# Substitutions in a nanobody designed against an inosine/xanthosine triphosphatase

The target was a probable inosine/xanthosine triphosphatase from Methanobacteriales.

Target sequence: MRVKVGSQNPVKIKAAKNVLEKIYKKVEVKGVKVDPGVPDQPIGLEQTIKGAINRAQRAYKDCDLSIGIESGLLEAPHTLTGYIDLQWCATYNGKTTTLGVSAGFEYPPKVIKKVLEEGKEVGDIMDKITGIKNLGEKTGAIAVLTRGLLDRTENTEQCILMAMIPYLNPKLYKLR

Starting nanobody, numbered sequentially along the chain: EVQLVESGGGLVQAGGSLRLSCVASGITGPLFFMAWYRQPPGNERDWVATIVGGDTGYADSVKGRFTVSRDNAKNTLYLQMNSLEPEDTATYYCWDFYEEIWGQGTLVTVSS

Folding the sequences together gives this model.
């Protein structure tokens, strides 16, 4: 089973390998750099899901399955900040696209304020707060904010597994 | 009730080494995200080093000379300082991201 991930982020590549090796016996996963065709900090479902789908489709070459993963902020009522961060996963097999999403969380209010008022992306803000470059390819913000109870690899595995549900149940989802 | 207590400062000759410790008490979780800062005489606090999970970051001025580490069993953050220079003279503080608190500081003086 040859799989392409539409990113070179090692967390996304590792998460894809971890999930797909539980489903298929022999899996080869390779990351490829692609343009998501959406803003660097997606806001709203349209931008975030479009980015995930674009990454999966644009990574589909010489593979059986491609995966695109995009994080974005969703406006959500009754939250502390007004926004939930969600990671979306799109799969593409050359014909059909399936989608899944991770558990979501709120960033601290000061982070959301910088996104909305200064146009910064959450990854850059977290890099500045920690002093660690490319934190989203390493520990990641969710591990910081959960004090290590959930890491970014595990959170990313969630959205990949959710997107794979139709492949686990092809008759129920009418995937032939 | 959360407290951070730094120790290990002192007078050292240029080229020498010191190891600073910061003991945390009253913290309700692991020492996941902590940092060292320093305040040179008459100046503002400058970032020195961060440890977050398994990752570390360093200010350019200390890279290759300083190493931050942590022992969660002892609730202690460490800063190993090697090849000390007079410019490293400062009061060193540990900082906890979650409680947004500082220790009292420990003075390091590097003589020529």
């Amino acid at each position: 089973m040859r799989v392409k991930v539409g990113s070179q982020n090692p967390v996304k590549i590792k998460a894809a390998k971890n999930v797909l090796e539980k489903i298929y016996k022999k899996v080869e996963v390779k990351g490829v750099k692609v343009d998501p065709g959406v803003p660097d900090q997606p806001i709203g479902l349209e931008q975030t899901i479009k980015g995930a789908i674009n990454r999966a489709q644009r990574a589909y070459k010489d593979c059986d399955l491609s995966i695109g993963i995009e994080s974005g902020l969703l406006e959500a009522p009754h939250t502390l900040t007004g926004y939930i961060d969600l990671q979306w996963c799109a799969t593409y097999n050359g014909k059909t696209t399936t989608l899944g999403v991770s558990a979501g969380f709120e960033y601290p209010p000061k982070v959301i304020k910088k996104v909305l008022e200064e146009g910064k992306e959450v990854g850059d803000i977290m890099d500045k707060i920690t002093g660690i470059k490319n934190l989203g390819e390493k520990t990641g913000a969710i591990a910081v904010l959960t004090r290590g109870l959930l890491d970014r690899t595990e959170n990313t595995e969630q959205c990949i597994l959710m997107a794979m549900i139709p492949y686990l149940n092809p008759k129920l989802y009418k995937l032939r | 009730e959360v407290q951070l207590v730094e120790s290990g400062g002192g007078l050292v000759q240029a080229g020498g080494s010191l190891r600073l410790s910061c003991v945390a008490s009253g913290i309700t979780g692991p020492l996941f995200f902590m940092a060292w800062y320093r305040q040179p005489p008459g100046n503002e606090r400058d970032w020195v080093a961060t440890i977050v999970g398994g990752d570390t970051g360093y200010a350019d001025s200390v890279k290759g000379r300083f190493t931050v580490s942590r022992d969660n069993a002892k609730n202690t953050l460490y800063l190993q300082m090697n090849s000390l220079e007079p410019e490293d003279t400062a009061t060193y503080y540990c900082w906890d991201f979650y409680e947004e608190i500082w220790g009292q500081g420990t003075l390091v003086t590097v003589s020529s």

All structures and binding outcomes described here were computed, and none was measured experimentally.

(1) The first candidate carried T50S in CDR2, where Thr50 lay against target Thr130 and hydrogen-bonded to its backbone. Predicted affinity rose sharply, making this the current lead. Ser50 kept the hydrogen bond without the packing. Binder Pro30 gained packing and a backbone hydrogen bond with target Arg147, and binder Phe97 reached target Leu145, although binder Val52 lost its backbone bond to target Thr139. Removing the methyl group may have let the nanobody settle more favorably.

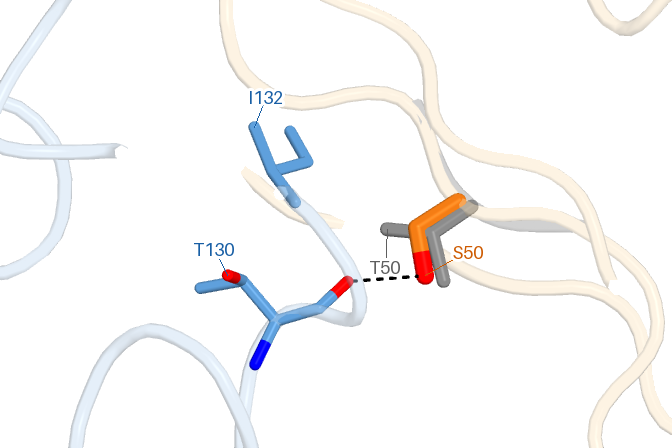
T50S is shown near target Thr130 and Ile132, with the old side chain gray, the new one orange and target residues blue. In every panel, a dashed line is a polar contact in that particular model; the text follows the consensus of the predictions, so the two can differ.

(2) G29Y/D55F altered CDR1 and CDR2. The Gly29 backbone hydrogen-bonded to target Arg147, while Asp55 touched target Lys138 and hydrogen-bonded to Thr139. The pair was predicted to be beneficial and was carried forward. Tyr29 kept the backbone bond and added packing on Arg147, and Phe55 exchanged hydrogen bonds for packing across target Ile132, Lys138 and Thr139. Added nonpolar contact at either site may have outweighed the loss of those bonds and of the packing recently gained by binder Pro30 and Phe97.

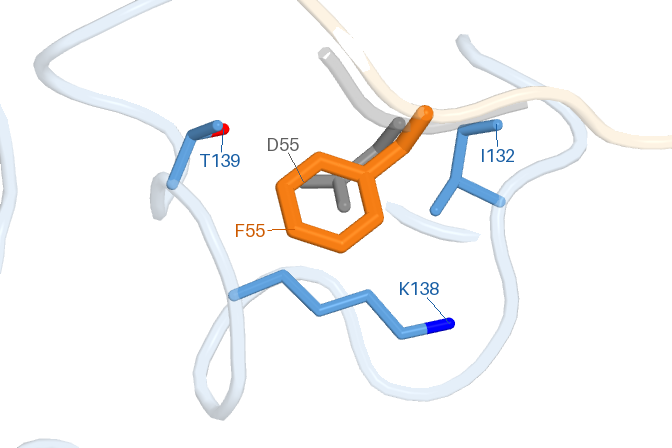
D55F is shown with target Ile132, Lys138 and Thr139.

(3) Y98F removed the hydroxyl from CDR3 Tyr98, which hydrogen-bonded to the backbone of target Val144 and rested on Val144 and Arg147. Predicted binding was much weaker, and the current lead was retained. Phe98 preserved the packing but not the hydrogen bond, and binder Tyr29 and Pro30 lost their backbone bonds to Arg147. The hydroxyl therefore appeared to help hold CDR1 against the target as well.

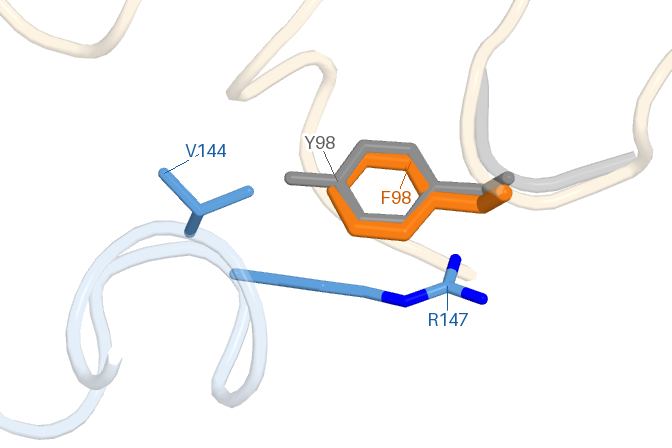
Y98F is shown with target Val144 and Arg147.

(4) In F32L/G57L, the CDR1 residue Phe32 had covered target Thr139, Ala143, Val144, Arg147 and Gly148, whereas CDR2 Gly57 only grazed target Gly131 and Ile132. The candidate was predicted to be severely damaging and was dropped. No reliable binding arrangement emerged, so neither the lost ring nor possible crowding at position 57 could be singled out.

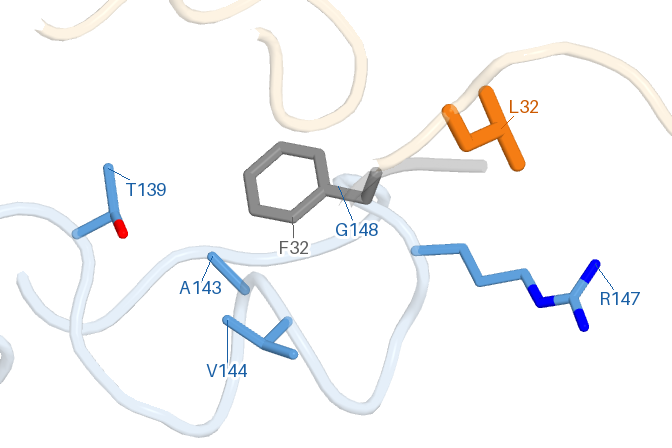
F32L is shown with target Thr139, Ala143, Val144, Arg147 and Gly148.

(5) F33I/T56L replaced CDR1 Phe33, which sat on target Ile129, Thr130 and Val144, and CDR2 Thr56, which brushed target Ile132. A large predicted loss left the current lead in place. Ile33 reached only Thr130, binder Val52 lost contact with that residue, and Leu56 remained peripheral. The branched side chain at position 33 probably could not span the hydrophobic patch, although its effect was not isolated.

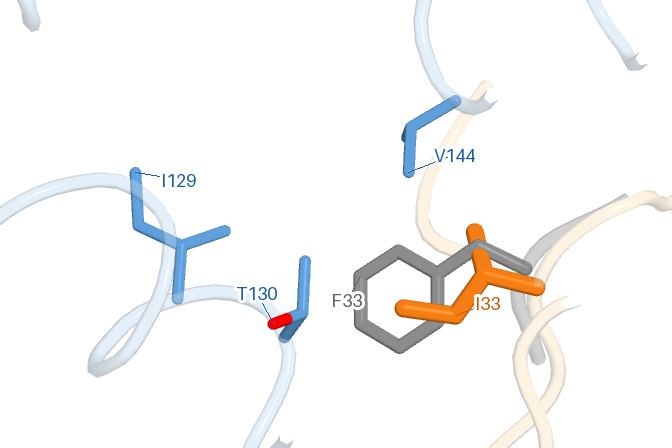
F33I is shown with target Ile129, Thr130 and Val144.

(6) F32H/Y98F changed both the ring covering target Ala143 and its neighbors and the tyrosine bonded to target Val144. Predicted affinity fell steeply, and the pair was discarded. The complex could not be modelled with confidence. Because Y98F alone had been strongly unfavorable, the histidine's contribution remained unclear.

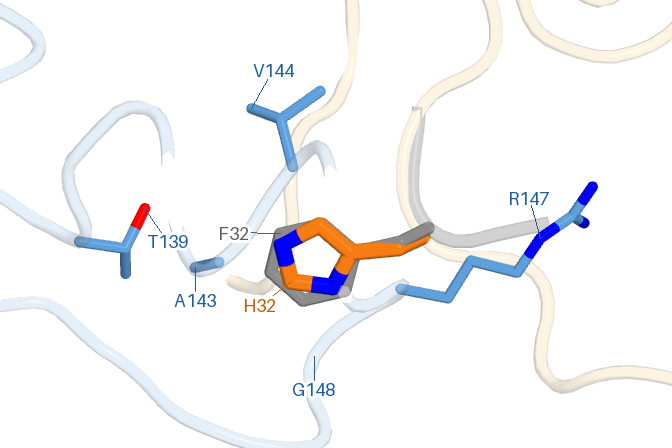
F32H is shown with target Thr139, Ala143, Val144, Arg147 and Gly148.

(7) F55L/E99D replaced Phe55, which lay across target Ile132, Lys138 and Thr139, and CDR3 Glu99, which scarcely met target Arg147. This candidate was predicted to be advantageous and became the current lead. Leu55 kept the same partners, Asp99 made no persistent target contact, and binder Phe32 no longer touched Thr139. Position 55 apparently did not need an aromatic ring, but the contacts did not explain the gain or assign it to either substitution.

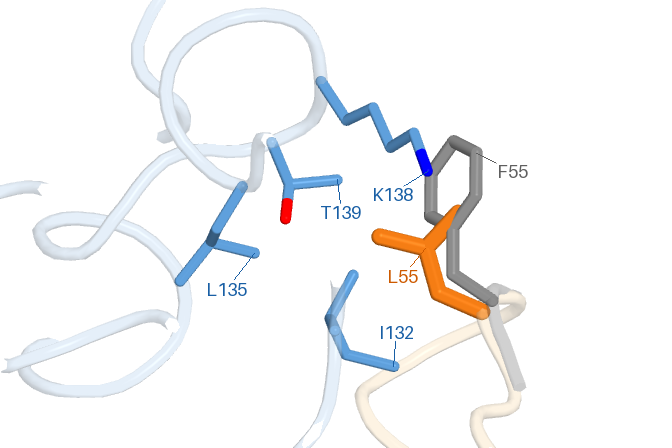
F55L is shown with target Ile132, Leu135, Lys138 and Thr139.

(8) F33N put a small amide in place of the ring on target Ile129, Thr130 and Val144. It was predicted to be strongly deleterious and was not kept. Asn33 only skimmed Thr130 and Val144, and binder Val52 again lost Thr130. This single substitution suggested that the patch needed a large nonpolar cover.

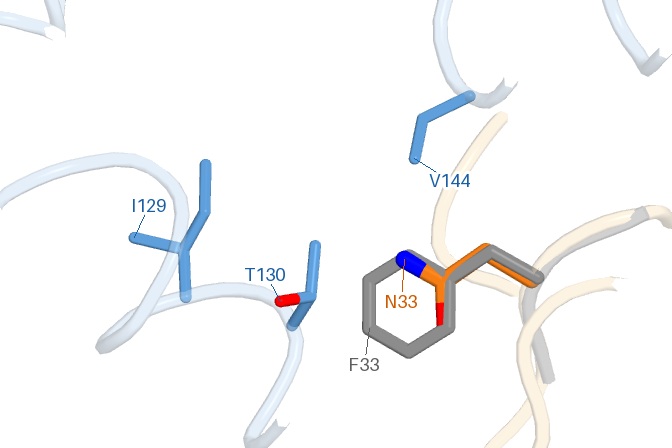
F33N is shown with target Ile129, Thr130 and Val144.

(9) Y29L/F32L replaced two CDR1 aromatics: Tyr29, on target Arg147, and Phe32, on target Ala143, Val144, Arg147 and Gly148. The pair was predicted to be neutral, so the current lead stood. Leu29 kept both the backbone bond and the packing, Leu32 gave up only Val144, and binder Pro30 regained packing on Arg147. Leucine thus seemed adequate at both sites, which pointed toward G57L as the problem in candidate 4, although the backgrounds differed.

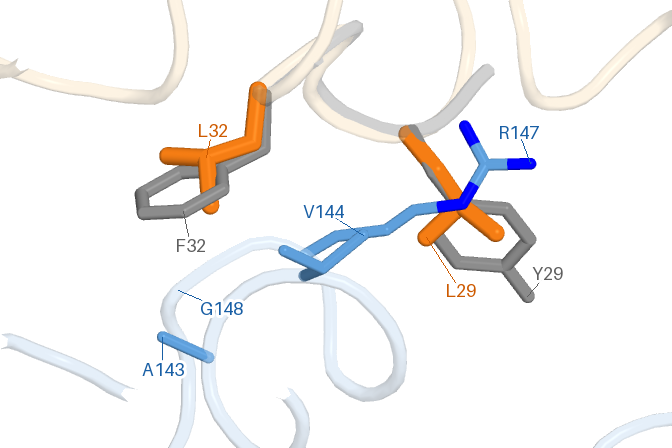
F32L and Y29L are shown with target Ala143, Val144, Arg147 and Gly148.

(10) L55Q/Y98Q introduced glutamine for Leu55, on target Ile132, Lys138 and Thr139, and for Tyr98, on target Val144 and Arg147. Predicted binding weakened greatly, and the candidate was set aside. Gln55 lost Thr139. Gln98 still hydrogen-bonded to the Val144 backbone but no longer packed on that residue. Binder Tyr29 lost its bond to Arg147, while binder Asp99 gained a salt bridge to it. These polar contacts apparently could not make up for reduced packing.

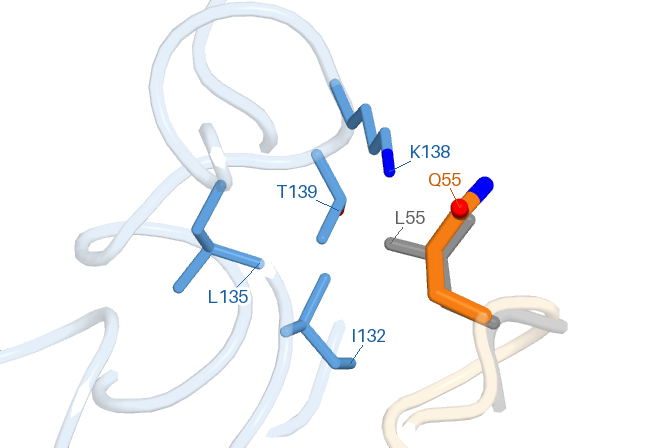
L55Q is shown with target Ile132, Leu135, Lys138 and Thr139.

(11) F32W/Y98F enlarged the ring lying on target Ala143, Val144, Arg147 and Gly148 and removed the hydroxyl directed at Val144. The result was a large predicted loss, and neither substitution was adopted. Trp32 kept its partners and added a hydrogen bond to the Arg147 backbone, and binder Val52 reached Val144. However, binder Phe98 and Phe97 lost Val144, and Tyr29 and Pro30 lost their bonds to Arg147. Tryptophan evidently did not rescue Y98F.

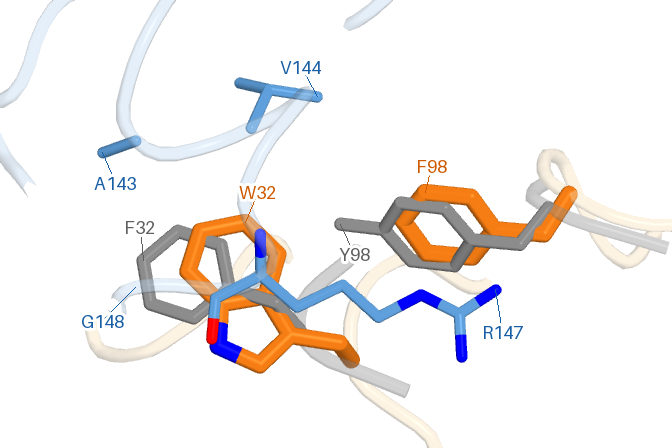
F32W and Y98F are shown with target Ala143, Val144, Arg147 and Gly148.

(12) Y29D/L55G placed an acid where Tyr29 met target Arg147 and removed the side chain contacting target Ile132, Lys138 and Thr139. Predicted affinity fell, and the current lead was unchanged. Asp29 touched Arg147 but lost the backbone bond and formed no salt bridge, while Gly55 merely grazed Ile132. Either loss could have been responsible.

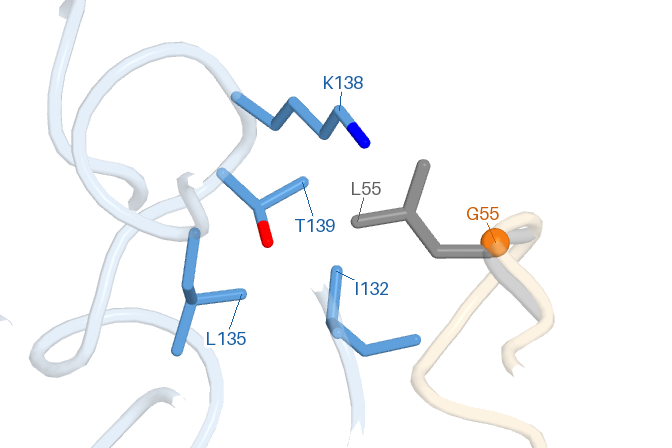
L55G is shown with target Ile132, Leu135, Lys138 and Thr139.

(13) V52Q/Y98R changed CDR2 Val52, which nestled against target Thr130 and Ile132, together with Tyr98, on target Val144 and Arg147. The combination was predicted to be highly damaging and went no further. No dependable complex was obtained. A longer polar side chain on a nonpolar surface and a positive charge beside Arg147 were both plausible causes.

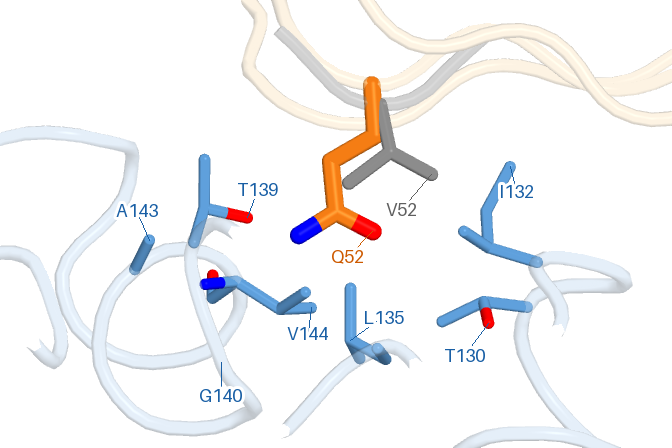
V52Q is shown, with the variant laid onto the earlier design's pose, among target Thr130, Ile132, Leu135, Thr139, Gly140, Ala143 and Val144.

(14) P30L replaced the CDR1 proline whose backbone hydrogen-bonded to target Arg147. Predicted binding was weaker, so proline was retained. Leu30 made the same bond, leaving the decline unexplained by contacts. Proline's restricted backbone may have helped to shape the loop.

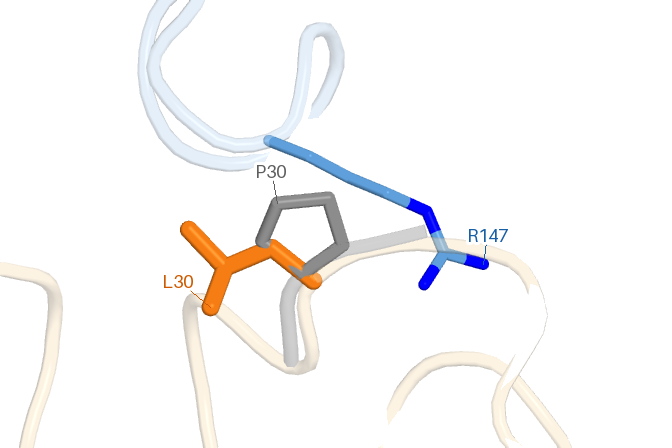
P30L is shown with target Arg147.

(15) F32H/F33W exchanged the adjacent rings that covered target Ala143, Val144, Arg147 and Gly148 (Phe32) and Ile129, Thr130 and Val144 (Phe33). Predicted affinity dropped markedly, and the candidate was rejected. Both new residues lost Val144, and His32 also lost Ala143. Binder Phe97 left Ile129 and Val144, and binder Val52 left Thr130. The polarity of histidine, the bulk of tryptophan or both probably disrupted the hydrophobic cluster.

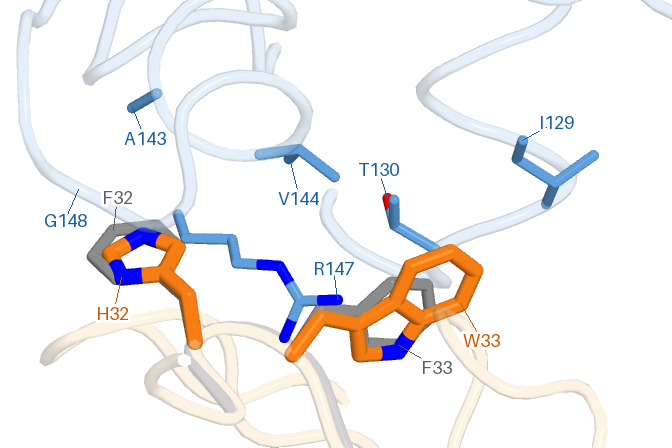
F32H and F33W are shown with target Ile129, Thr130, Ala143, Val144, Arg147 and Gly148.

(16) F33N/Y98T put small polar residues in place of Phe33, on target Ile129, Thr130 and Val144, and Tyr98, on target Val144 and Arg147. The pair was predicted to be severely deleterious, and the current lead remained. Asn33 hydrogen-bonded to the Val144 backbone, Thr98 bonded to Arg147, and binder Asp99 formed a salt bridge with Arg147. Yet position 33 lost Ile129 and Thr130, binder Phe32 lost Val144, and the CDR1 backbone bonds to Arg147 disappeared. New polar contacts again seemed a poor exchange for aromatic packing.

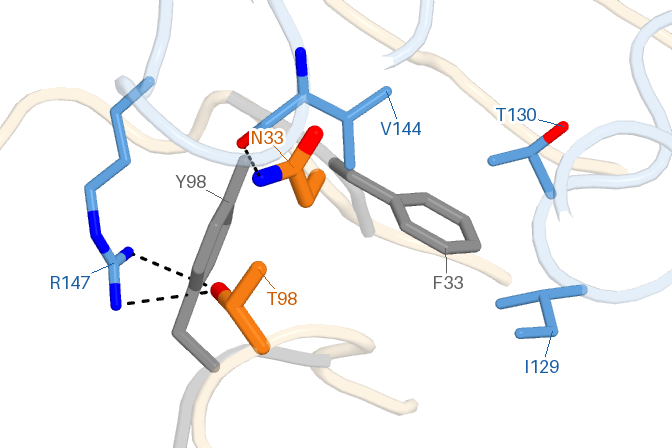
F33N and Y98T are shown with target Ile129, Thr130, Val144 and Arg147.

(17) L31W/Y98I altered CDR1 Leu31, which only brushed target Arg147, and Tyr98, which engaged target Val144 and Arg147. Predicted binding was far weaker, and the pair was not carried forward. Trp31 found no stable target contact, and Ile98 touched only Arg147. Binder Phe97 gained target Leu145, but binder Tyr29 and Pro30 lost their bonds to Arg147. The resemblance to Y98F suggested position 98 as the main cause.

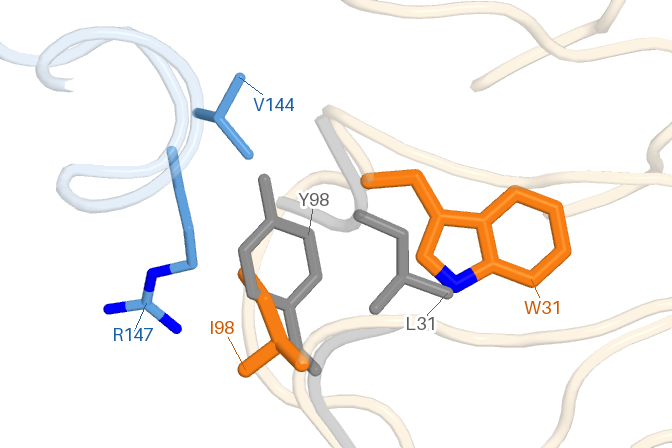
Y98I and L31W are shown with target Val144 and Arg147.

The best design overall was candidate 7, which differed from the start by G29Y/T50S/D55L/E99D. It had much stronger predicted binding than the starting nanobody and a confidently modelled interface.

Final sequence: EVQLVESGGGLVQAGGSLRLSCVASGITYPLFFMAWYRQPPGNERDWVASIVGGLTGYADSVKGRFTVSRDNAKNTLYLQMNSLEPEDTATYYCWDFYDEIWGQGTLVTVSS

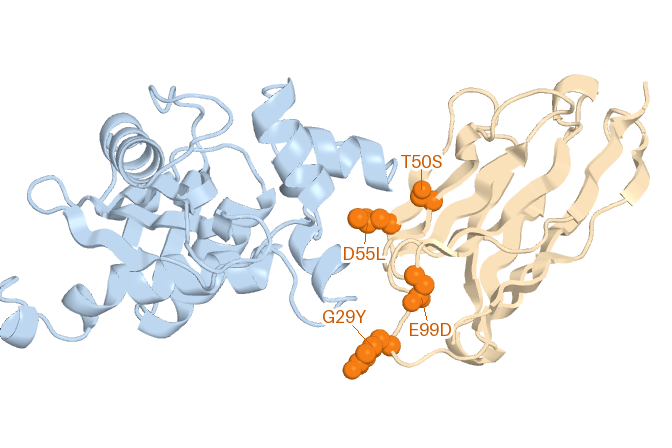
The final complex is shown with the target pale blue, the binder pale orange and the side chains that differ from the start as orange spheres.

Against this target, the predictions favored hydrophobic cover of Ile129, Thr130 and Val144 by binder Phe33 and Phe97, supported by Val52 on target Thr130 and Ile132. They favored tyrosine at binder position 98, where it both packed and hydrogen-bonded to the target Val144 backbone, with the backbones of binder residues 29 and 30 bonded to target Arg147. Proline was preferred to leucine at position 30, and serine to threonine at position 50. Nonpolar side chains suited positions 29, 32 and 55, where leucine appeared sufficient, though this was seen only in paired substitutions. Binder Trp47 on target Gly131 and a salt bridge from binder Glu100 to target Lys110 completed the interface but were not varied. The predictions argued against replacing Phe33 or Tyr98, against trading packing for additional polar contacts and, less certainly, against adding bulk at position 57.